Target, ribonuclease P protein component 4 from the TACK group of archaea (possibly one domain of it): MRELARERIDILFNMAVKVYPHNKELARRYVFLAFKIAMRARIRIPRRWRWRYCKKCFSPMIPGVNALVRIKPKGESYIVIHCLDCGNIYRIPLKRRDRGR
Starting binder, a nanobody (VHH): QVQLVESGGGLVQAGGSLRLSCAASGFTVEDNDNWWYRQAPGKEREWVAAIEADGGRTWYADSVKGRFTISRDNAKNTVYLQMNSLKPEDTAVYYCNVFDTKGDSDNDEYWGQGTQVTVSA

Computed backbone of the complex, before any changes:
């Protein structure tokens, strides 16, 4: 059951990325549905998608399209992601375990 | 020290135009991503426009696309927001913001104090 849910989540995220240039609202709908599937299956969104969507507006965050990604190297290095659909900012520490590889 | 000073706000009738300026000191506008935000009374601050450091690619919120243009003048170290076809809904305090990922400071985000734009019906 949980493996099927993860497969459906992967499909929905891939569909969201593909449809985003044509229909932003549909892309957000797919991401939101993936989130609902994870909640219903009592699993977390797979780590490969963790920073690939905006938690505020549910847009897929696609670097160079609707997301700006930067690295702040000073001190403990971190990644900064700006969602260009709603303006929300994410600051992600760069540690080996915390990097998405 | 990083400073951002907005100017160019004022009172304008609907359909009018204004050009906002954000003069920067303590960093180079060309090397950083620059942003415009706005905040209307009683509302959350919302993103308006951005200009990317690399290549100068621009981005706009849906509510201002086709009406607003962000640009910069590297020689003057200044970022601009050209606002055309203004509507009463554009009434807000406008803030410029720079996201500094290259500096030595603990801060990665700097804000100006804002400039008021009022659009009358």
């Amino acid at each position: 059951m949980r493996e099927l849910a993860r497969e459906r989540i992967d499909i929905l995220f891939n569909m969201a990325v593909k449809v985003y240039p044509h229909n932003k609202e549909l892309a957000r709908r797919y991401v939101f549905l993936a989130f609902k599937i994870a909640m219903r299956a009592r699993i977390r969104i797979p780590r490969r998608w963790r920073w690939r969507y905006c938690k505020k507006c549910f847009s897929p965050m696609i670097p160079g399209v609707n997301a700006l990604v930067r690295i702040k190297p000073k001190g403990e290095s971190y990644i900064v992601i700006h969602c260009l659909d709603c303006g929300n900012i994410y600051r992600i520490p760069l540690k080996r375990r915390d990097r998405g590889r | 020290q990083v400073q951002l000073v907005e100017s160019g706000g004022g009172l304008v009738q609907a359909g009018g135009s204004l050009r906002l300026s954000c003069a920067a000191s303590g960093f180079t506008v060309e090397d950083n991503d620059n942003w415009w935000y706005r905040q209307a009374p009683g509302k959350e601050r919302e993103w308006v426009a951005a200009i990317e450091a690399d290549g100068g690619r621009t981005w706009y919120a849906d509510s201002v696309k086709g009406r607003f243009t962000i640009s910069r003048d590297n020689a003057k170290n200044t970022v601009y927001l050209q606002m055309n076809s203004l509507k009463p809904e554009d009434t807000a305090v406008y803030y410029c913001n720079v996201f500094d990922t290259k500096g030595d400071s603990d801060n990665d985000e700097y804000w100006g104090q804002g400039t008021q734009v009022t659009v009358s019906a």

Residues are numbered sequentially along each chain as shown, not by an antibody scheme. The target belongs to ribonuclease P, the enzyme that trims precursor transfer RNA.

The site on the target is mostly strand, edged by loops, with K24 and R28 contributed by helices. Two features matter to a binder. One is positive charge: R70, K72 and R91 on strands, K74 in a loop. The other is a set of less polar surfaces: L68, I71, V80 and I89 on strands and L84 in a loop, with Y78 and H82 close by.

The starting nanobody meets the charge with acids. In CDR1, D33 forms a salt bridge with the target's R70; in CDR2, E52 does the same and also rests on L68. In CDR3, D108 and E109 both pair with R91. The greasier contacts come from W35 in CDR1, against L68, H82 and L84; W47 and W59, against L84; and F99 in CDR3, against V80, H82, I89 and R91. T101, also in CDR3, lies over R70 and K72, while the backbones of D100 and D104 hydrogen-bond to K72 and K74.

Structures and outcomes here are all computed: each verdict on binding comes from how a structure prediction model rates the variant's interface, and nothing was measured in a laboratory. Each substitution is made on the running best, which at first is the starting design.

Trial 1. E52->Q replaces a CDR2 acid with its uncharged amide of nearly the same size. E52 rests on the target's L68 and forms a salt bridge with R70. Can an amide stand in for the acid?

Result: the substitution is predicted to destabilize the complex by a large margin, and the running best is unchanged. The model settles on no reliable placement for Q52, so its contacts can't be read. A likely reason is the lost negative charge, since glutamine can't form a salt bridge with R70.

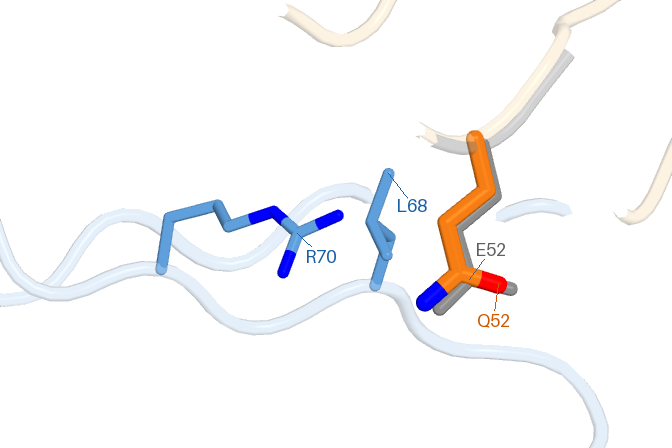
E52->Q in close-up, with the old side chain gray, the new one orange, and the target's L68 and R70 blue. Dashes in these pictures mark polar contacts in a single prediction; the description keeps to bonds found in a majority of the models.

Trial 2. D106->N makes the same kind of swap in CDR3, acid to amide. D106 has only a marginal contact with the target's K74. Does its charge matter at that range?

Result: N106 scores below the running best, a plain loss, and D106 stays. The pose is too uncertain to show what N106 touches. The loss may reflect a weaker attraction to positively charged K74, though so slight a starting contact makes that tentative.

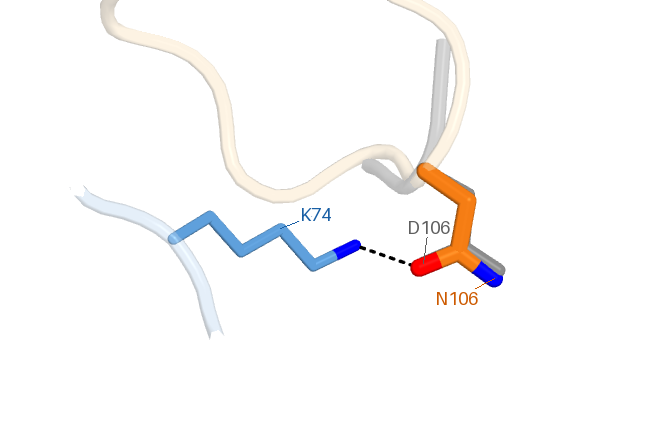
D106->N in close-up, with the target's K74.

Trial 3. T101->S removes one methyl group and keeps the hydroxyl. T101 sits in CDR3 against the target's R70 and K72. How much can a single methyl be worth?

Result: predicted affinity decreases plainly, and threonine is kept. No dependable contacts are available for S101. The missing methyl is the only chemical difference, so lost packing against R70 and K72 is the natural inference.

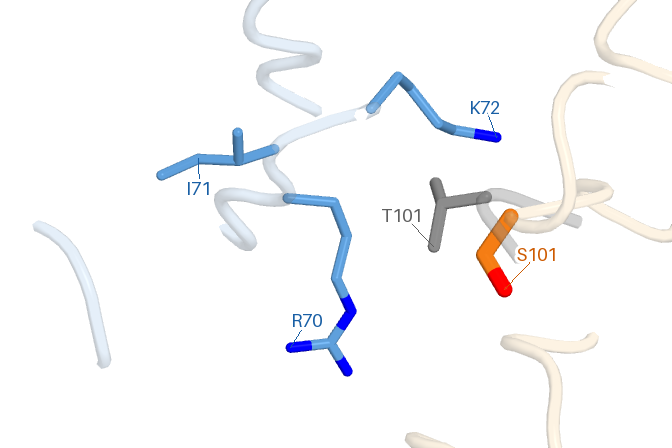
T101->S in close-up, with the target's R70, I71 and K72.

Trial 4. S105->D puts an acid into CDR3 where a small polar residue makes only light contact with the target's K72 and K74. With two lysines so near, what does a new negative charge bring?

Result: the substitution is predicted to be harmless, level with the running best, and it is not carried forward. D105 hydrogen-bonds to K72 through its backbone, and no salt bridge to either lysine appears. That may be why the added charge earns nothing: the contact the model shows doesn't use the new side chain.

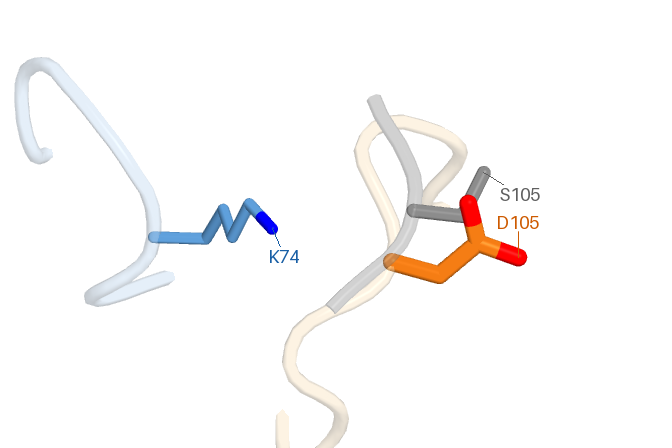
S105->D in close-up, with the target's K74.

Trial 5. T101->G returns to the threonine over R70 and K72 and takes away its whole side chain. If this position works mainly through its backbone, glycine should pass. Does it?

Result: computed binding goes down sharply, and T101 remains. The model gives no trustworthy pose for the variant. Glycine has no side chain to cover R70 and K72, and it also loosens the loop; either could contribute.

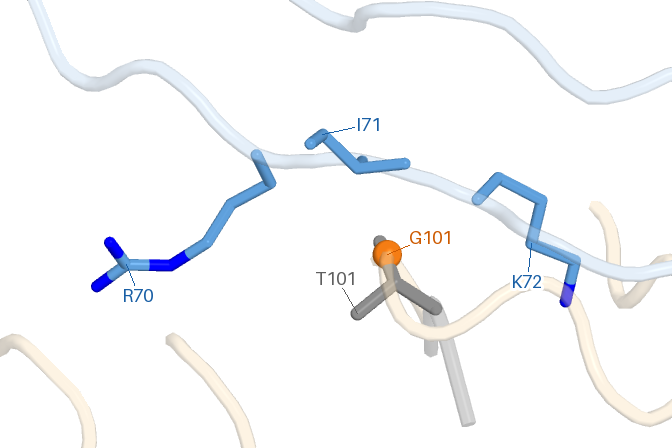
T101->G in close-up, the variant laid onto the earlier design's pose, with the target's R70, I71 and K72.

Trial 6. K102->W exchanges a charged CDR3 residue for the largest aromatic one. K102 has no steady contact with the target. Is a position like that free to change?

Result: no, according to the model, which predicts the substitution to be very harmful; K102 is retained. W102 has no confidently placed contacts. Since the lysine had none either, the contacts don't explain the size of the drop.

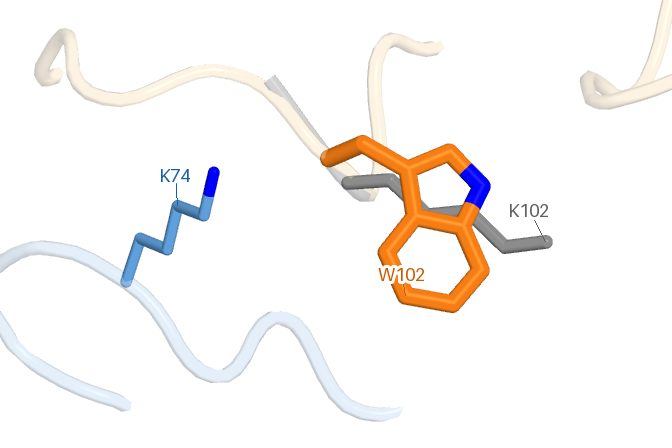
K102->W in close-up, with the target's K74.

Trial 7. S105->G strips the small side chain from the residue that lightly meets the target's K72 and K74. Aspartate at this position made no difference; will glycine?

Result: G105 scores plainly below the running best, so serine stays. Its contacts can't be assigned with confidence. Glycine is the most flexible residue, and a looser loop is one possible cause, consistent with aspartate having been tolerated.

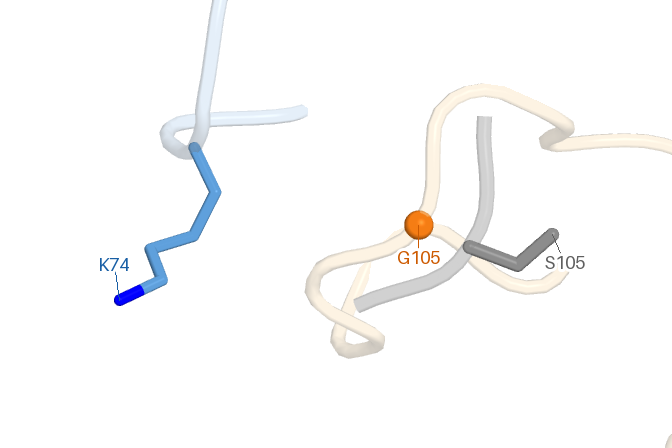
S105->G in close-up, with the target's K74.

Trial 8. D106->P replaces the acid at the edge of the target's K74 with a rigid, uncharged ring. What happens when both the charge and the loop's freedom change together?

Result: the complex is predicted to be strongly destabilized, and D106 is kept. Again the model commits to no pose. Proline loses the charge, as asparagine did, and also restricts the backbone, which may be why the predicted loss is larger this time.

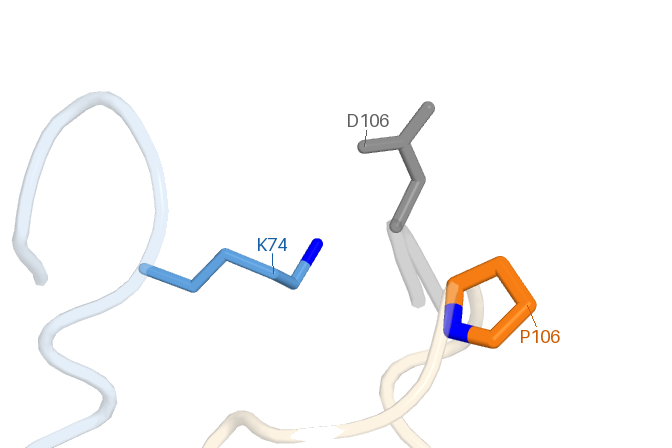
D106->P in close-up, the variant laid onto the earlier design's pose, with the target's K74.

Trial 9. E109->Y trades a CDR3 acid for a large aromatic residue. E109 forms a salt bridge with the target's R91. Tyrosine could lie against an arginine; would that repay the lost charge pair?

Result: predicted affinity decreases by a wide margin, and the running best keeps E109. No new contacts can be read for Y109. Losing the negative charge opposite R91 is the simplest explanation, with tyrosine's bulk a possible addition.

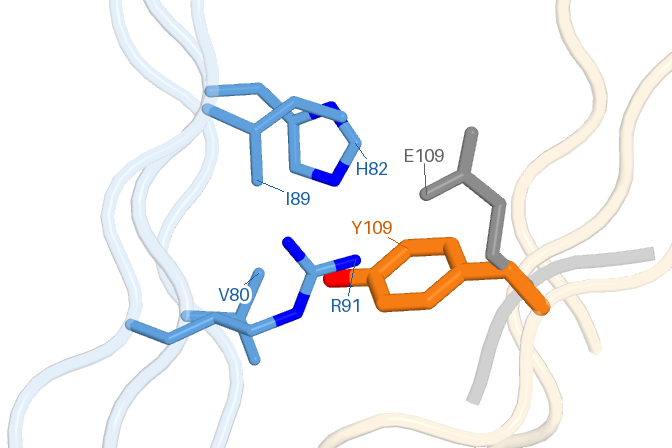
E109->Y in close-up, the variant laid onto the earlier design's pose, with the target's V80, H82, I89 and R91.

Trial 10. D33->E keeps the acid but lengthens its side chain by one carbon. D33, in CDR1, forms a salt bridge with the target's R70. Is the charge alone enough?

Result: it appears not. The substitution is predicted to be severely harmful, and D33 stays. E33 has no reliable pose. Because the charge is unchanged, the extra length is the likely problem: the acid seems to need the shorter reach here.

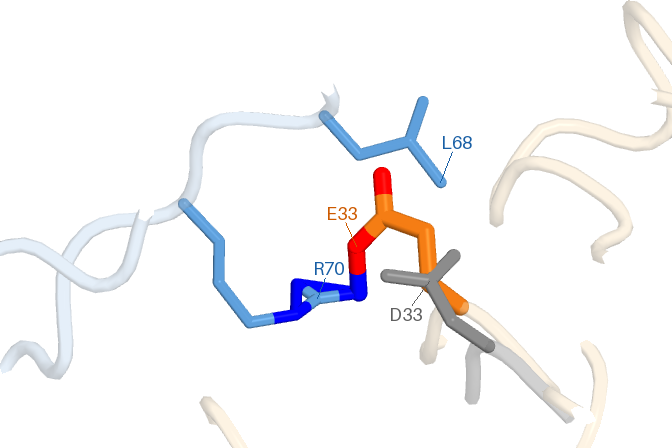
D33->E in close-up, with the target's L68 and R70.

Trial 11. F99->I swaps an aromatic ring in CDR3 for a smaller, branched aliphatic side chain. F99 lies against the target's V80, H82, I89 and R91. Does the surface favor the ring or the compact residue?

Result: computed binding goes up, a clear gain, and I99 is carried forward in the running best. I99 keeps V80, H82 and I89 and gives up R91. Elsewhere, D33 now also rests on L68, and D104 forms a salt bridge with K74. A smaller side chain may fit this patch better while staying nonpolar.

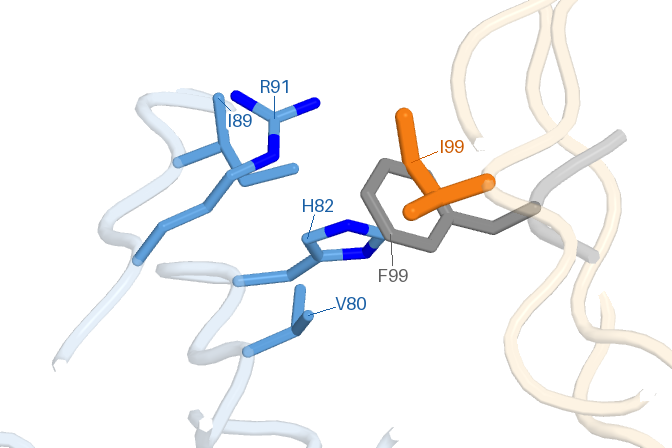
F99->I in close-up, with the target's V80, H82, I89 and R91.

Trial 12. I99->L rearranges the same atoms, moving the branch one carbon further from the backbone. I99 covers the target's V80, H82 and I89. Are two equally greasy residues of equal size interchangeable?

Result: L99 scores far below the running best, and isoleucine stays. The model offers no firm pose for it. As size and polarity are matched, the difference probably lies in side-chain shape.

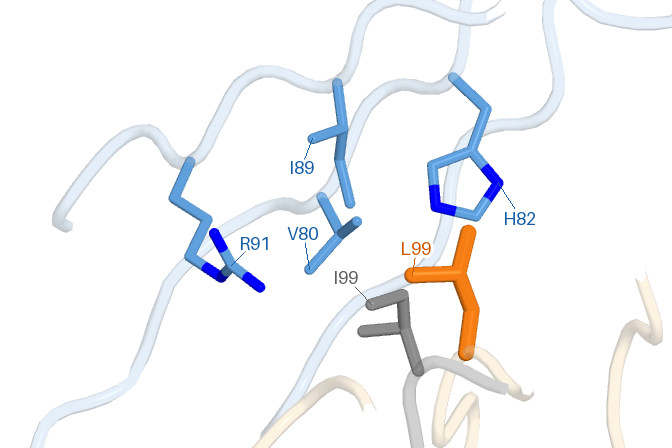
I99->L in close-up, the variant laid onto the earlier design's pose, with the target's V80, H82, I89 and R91.

Trial 13. T101->L exchanges threonine for a larger, wholly nonpolar side chain. In the running best, T101 rests on the target's K72. Would more grease grip better?

Result: the substitution is predicted to be greatly harmful, so T101 holds its place. L101's contacts are unresolved. Leucine is bulkier and lacks the hydroxyl, and either change could hurt beside a charged lysine.

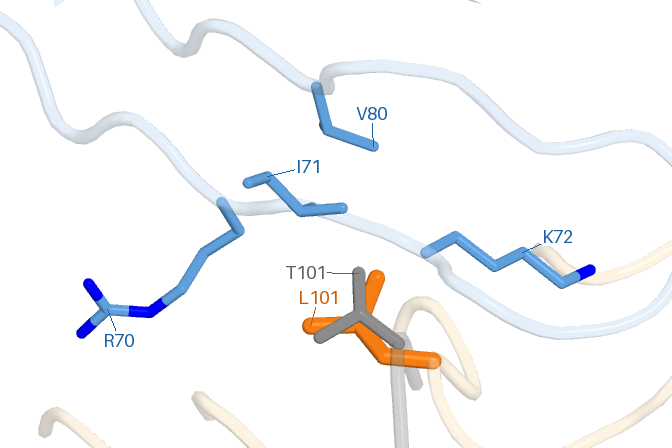
T101->L in close-up, with the target's R70, I71, K72 and V80.

Trial 14. E109->T offers a short, uncharged residue that can still hydrogen-bond. E109 holds the target's R91 by a salt bridge. Can a hydrogen bond do that job?

Result: not fully, by this prediction. The complex is plainly destabilized, and E109 is kept. T109 does hydrogen-bond to R91, and the binder's D62 gains a salt bridge with the target's K24, yet the total still falls. The likely reason is that a neutral partner holds arginine less strongly than an acid.

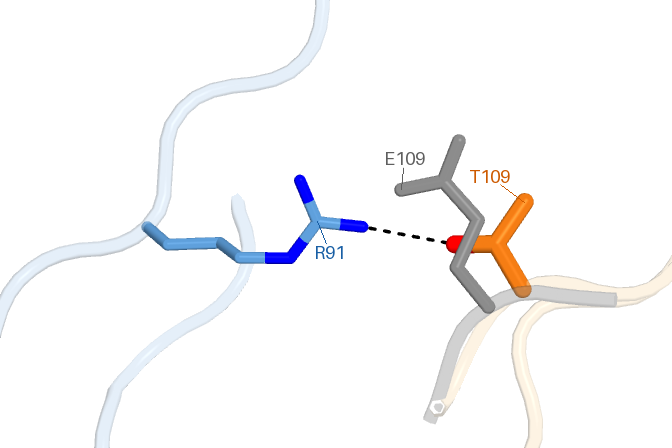
E109->T in close-up, with the target's R91.

Trial 15. W35->S replaces a very large CDR1 aromatic with one of the smallest polar residues. W35 packs against the target's L68, H82 and L84 and hydrogen-bonds to H82. What becomes of the interface without it?

Result: the substitution is predicted to stabilize the complex by a large margin, and S35 joins I99 in the running best. S35 itself makes only a faint contact with H82. Around it, Y37 gains a hydrogen bond to H82 and T101 reaches R70 and I71, while I99 gives up V80 and H82 and D104 loses its salt bridge with K74. Removing the bulk may let neighboring residues settle better, but a simple tally of contacts wouldn't foretell so large a gain.

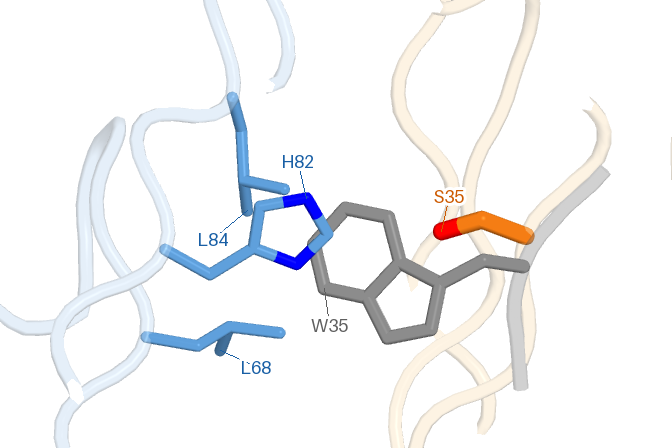
W35->S in close-up, with the target's L68, H82 and L84.

Trial 16. D108->T removes a CDR3 acid that does several things at once: it packs on the target's K72 and Y78, hydrogen-bonds to Y78 and forms a salt bridge with R91. Can threonine cover for all that?

Result: the variant scores about level with the running best, which keeps D108. T108 touches K72 and V80 and hydrogen-bonds to R91. Y37 now packs on G87, I99 on H82 and E109 on I89, while E109's salt bridge with R91 and T101's contact with I71 disappear. The new contacts may offset the lost ones, which would explain the even outcome.

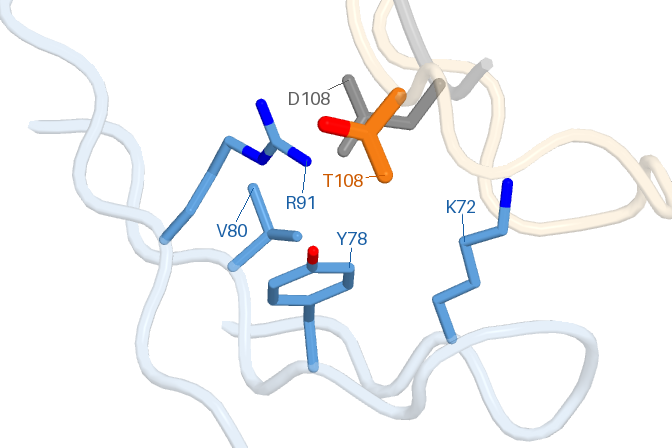
D108->T in close-up, with the target's K72, Y78, V80 and R91.

Trial 17. I99->Y restores an aromatic ring at the CDR3 position, now with a hydroxyl and with S35 nearby in place of tryptophan. I99 rests on the target's I89. Is there now room for the ring?

Result: predicted affinity decreases drastically, and I99 remains. Y99 touches both H82 and I89, one residue more than isoleucine did, but Y37 loses its hydrogen bond to H82 and T101 its contact with I71. The larger, more polar side chain probably disturbs its neighbors.

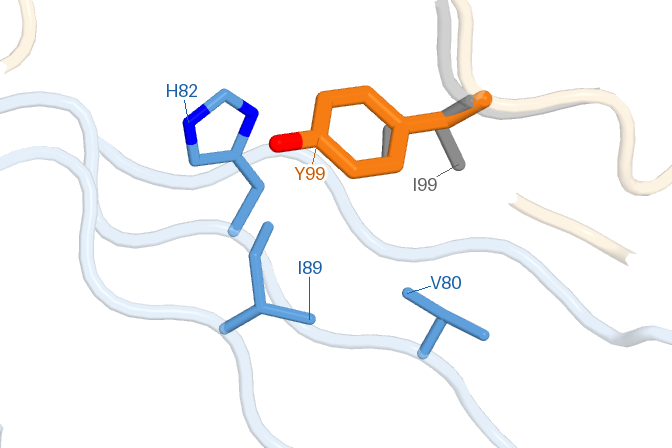
I99->Y in close-up, with the target's V80, H82 and I89.

Trial 18. T101->D places an acid directly over two positive residues. T101 packs on the target's R70, I71 and K72. Does charge complementarity win here?

Result: computed binding goes down by a large margin, and threonine stays in the running best. D101 still touches R70 and K72 but loses I71, and no salt bridge forms. The acid lacks threonine's methyl, which may be what I71 needs, and its charge evidently doesn't compensate.

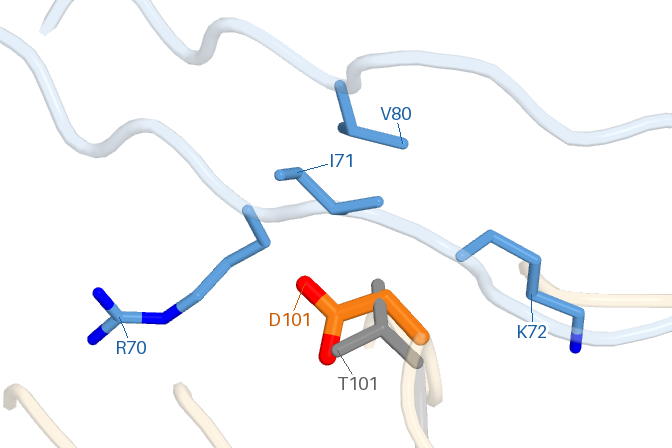
T101->D in close-up, with the target's R70, I71, K72 and V80.

The overall best is therefore the starting nanobody with two substitutions, F99->I and W35->S. It is predicted to bind far better than the start, with moderate confidence in its modelled interface.

Final design: QVQLVESGGGLVQAGGSLRLSCAASGFTVEDNDNSWYRQAPGKEREWVAAIEADGGRTWYADSVKGRFTISRDNAKNTVYLQMNSLKPEDTAVYYCNVIDTKGDSDNDEYWGQGTQVTVSA

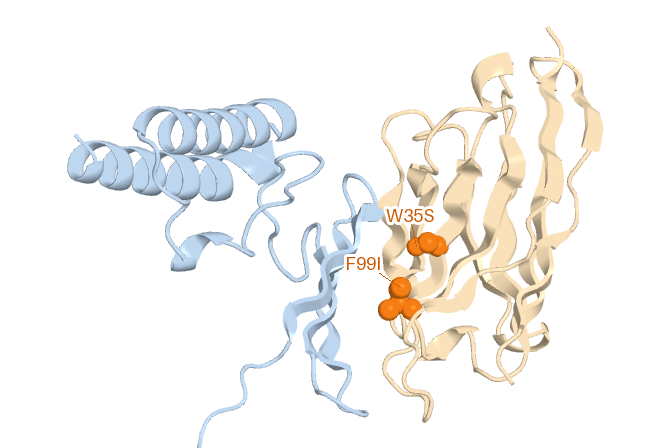
The whole final complex, with the target pale blue, the binder pale orange, and the side chains that differ from the start shown as orange spheres.

What does this target want from a binder? The predictions favor acids against its positive strand residues, but only of the right length and in the right places. At 33, aspartate facing R70 is favored, and even glutamate is heavily penalized. At 52, glutamate is favored over glutamine, although the final model shows it on L68 without the salt bridge to R70. At 109, glutamate opposite R91 beats both threonine and tyrosine. Position 108 is more forgiving, as threonine does about as well as aspartate there.

At 99, facing I89, the predictions favor a compact, branched, nonpolar side chain: isoleucine outscores phenylalanine, leucine and tyrosine, each compared in its own background. At 101, threonine is preferred to serine, glycine, leucine and aspartate, which suggests a small residue with both a methyl and a hydroxyl. At 35, serine is strongly favored over tryptophan, a warning that a large side chain with many contacts can still hold an interface back.

In the rest of CDR3, caution pays. The predictions disfavor glycine at 105, though aspartate is tolerated; asparagine and especially proline at 106; and tryptophan at 102, even though the lysine there has no steady contact with the target. What to avoid, then, is extra bulk at 99 or 102, loss of the acids at 52, 106 and 109, and the assumption that a residue with little contact is free to change.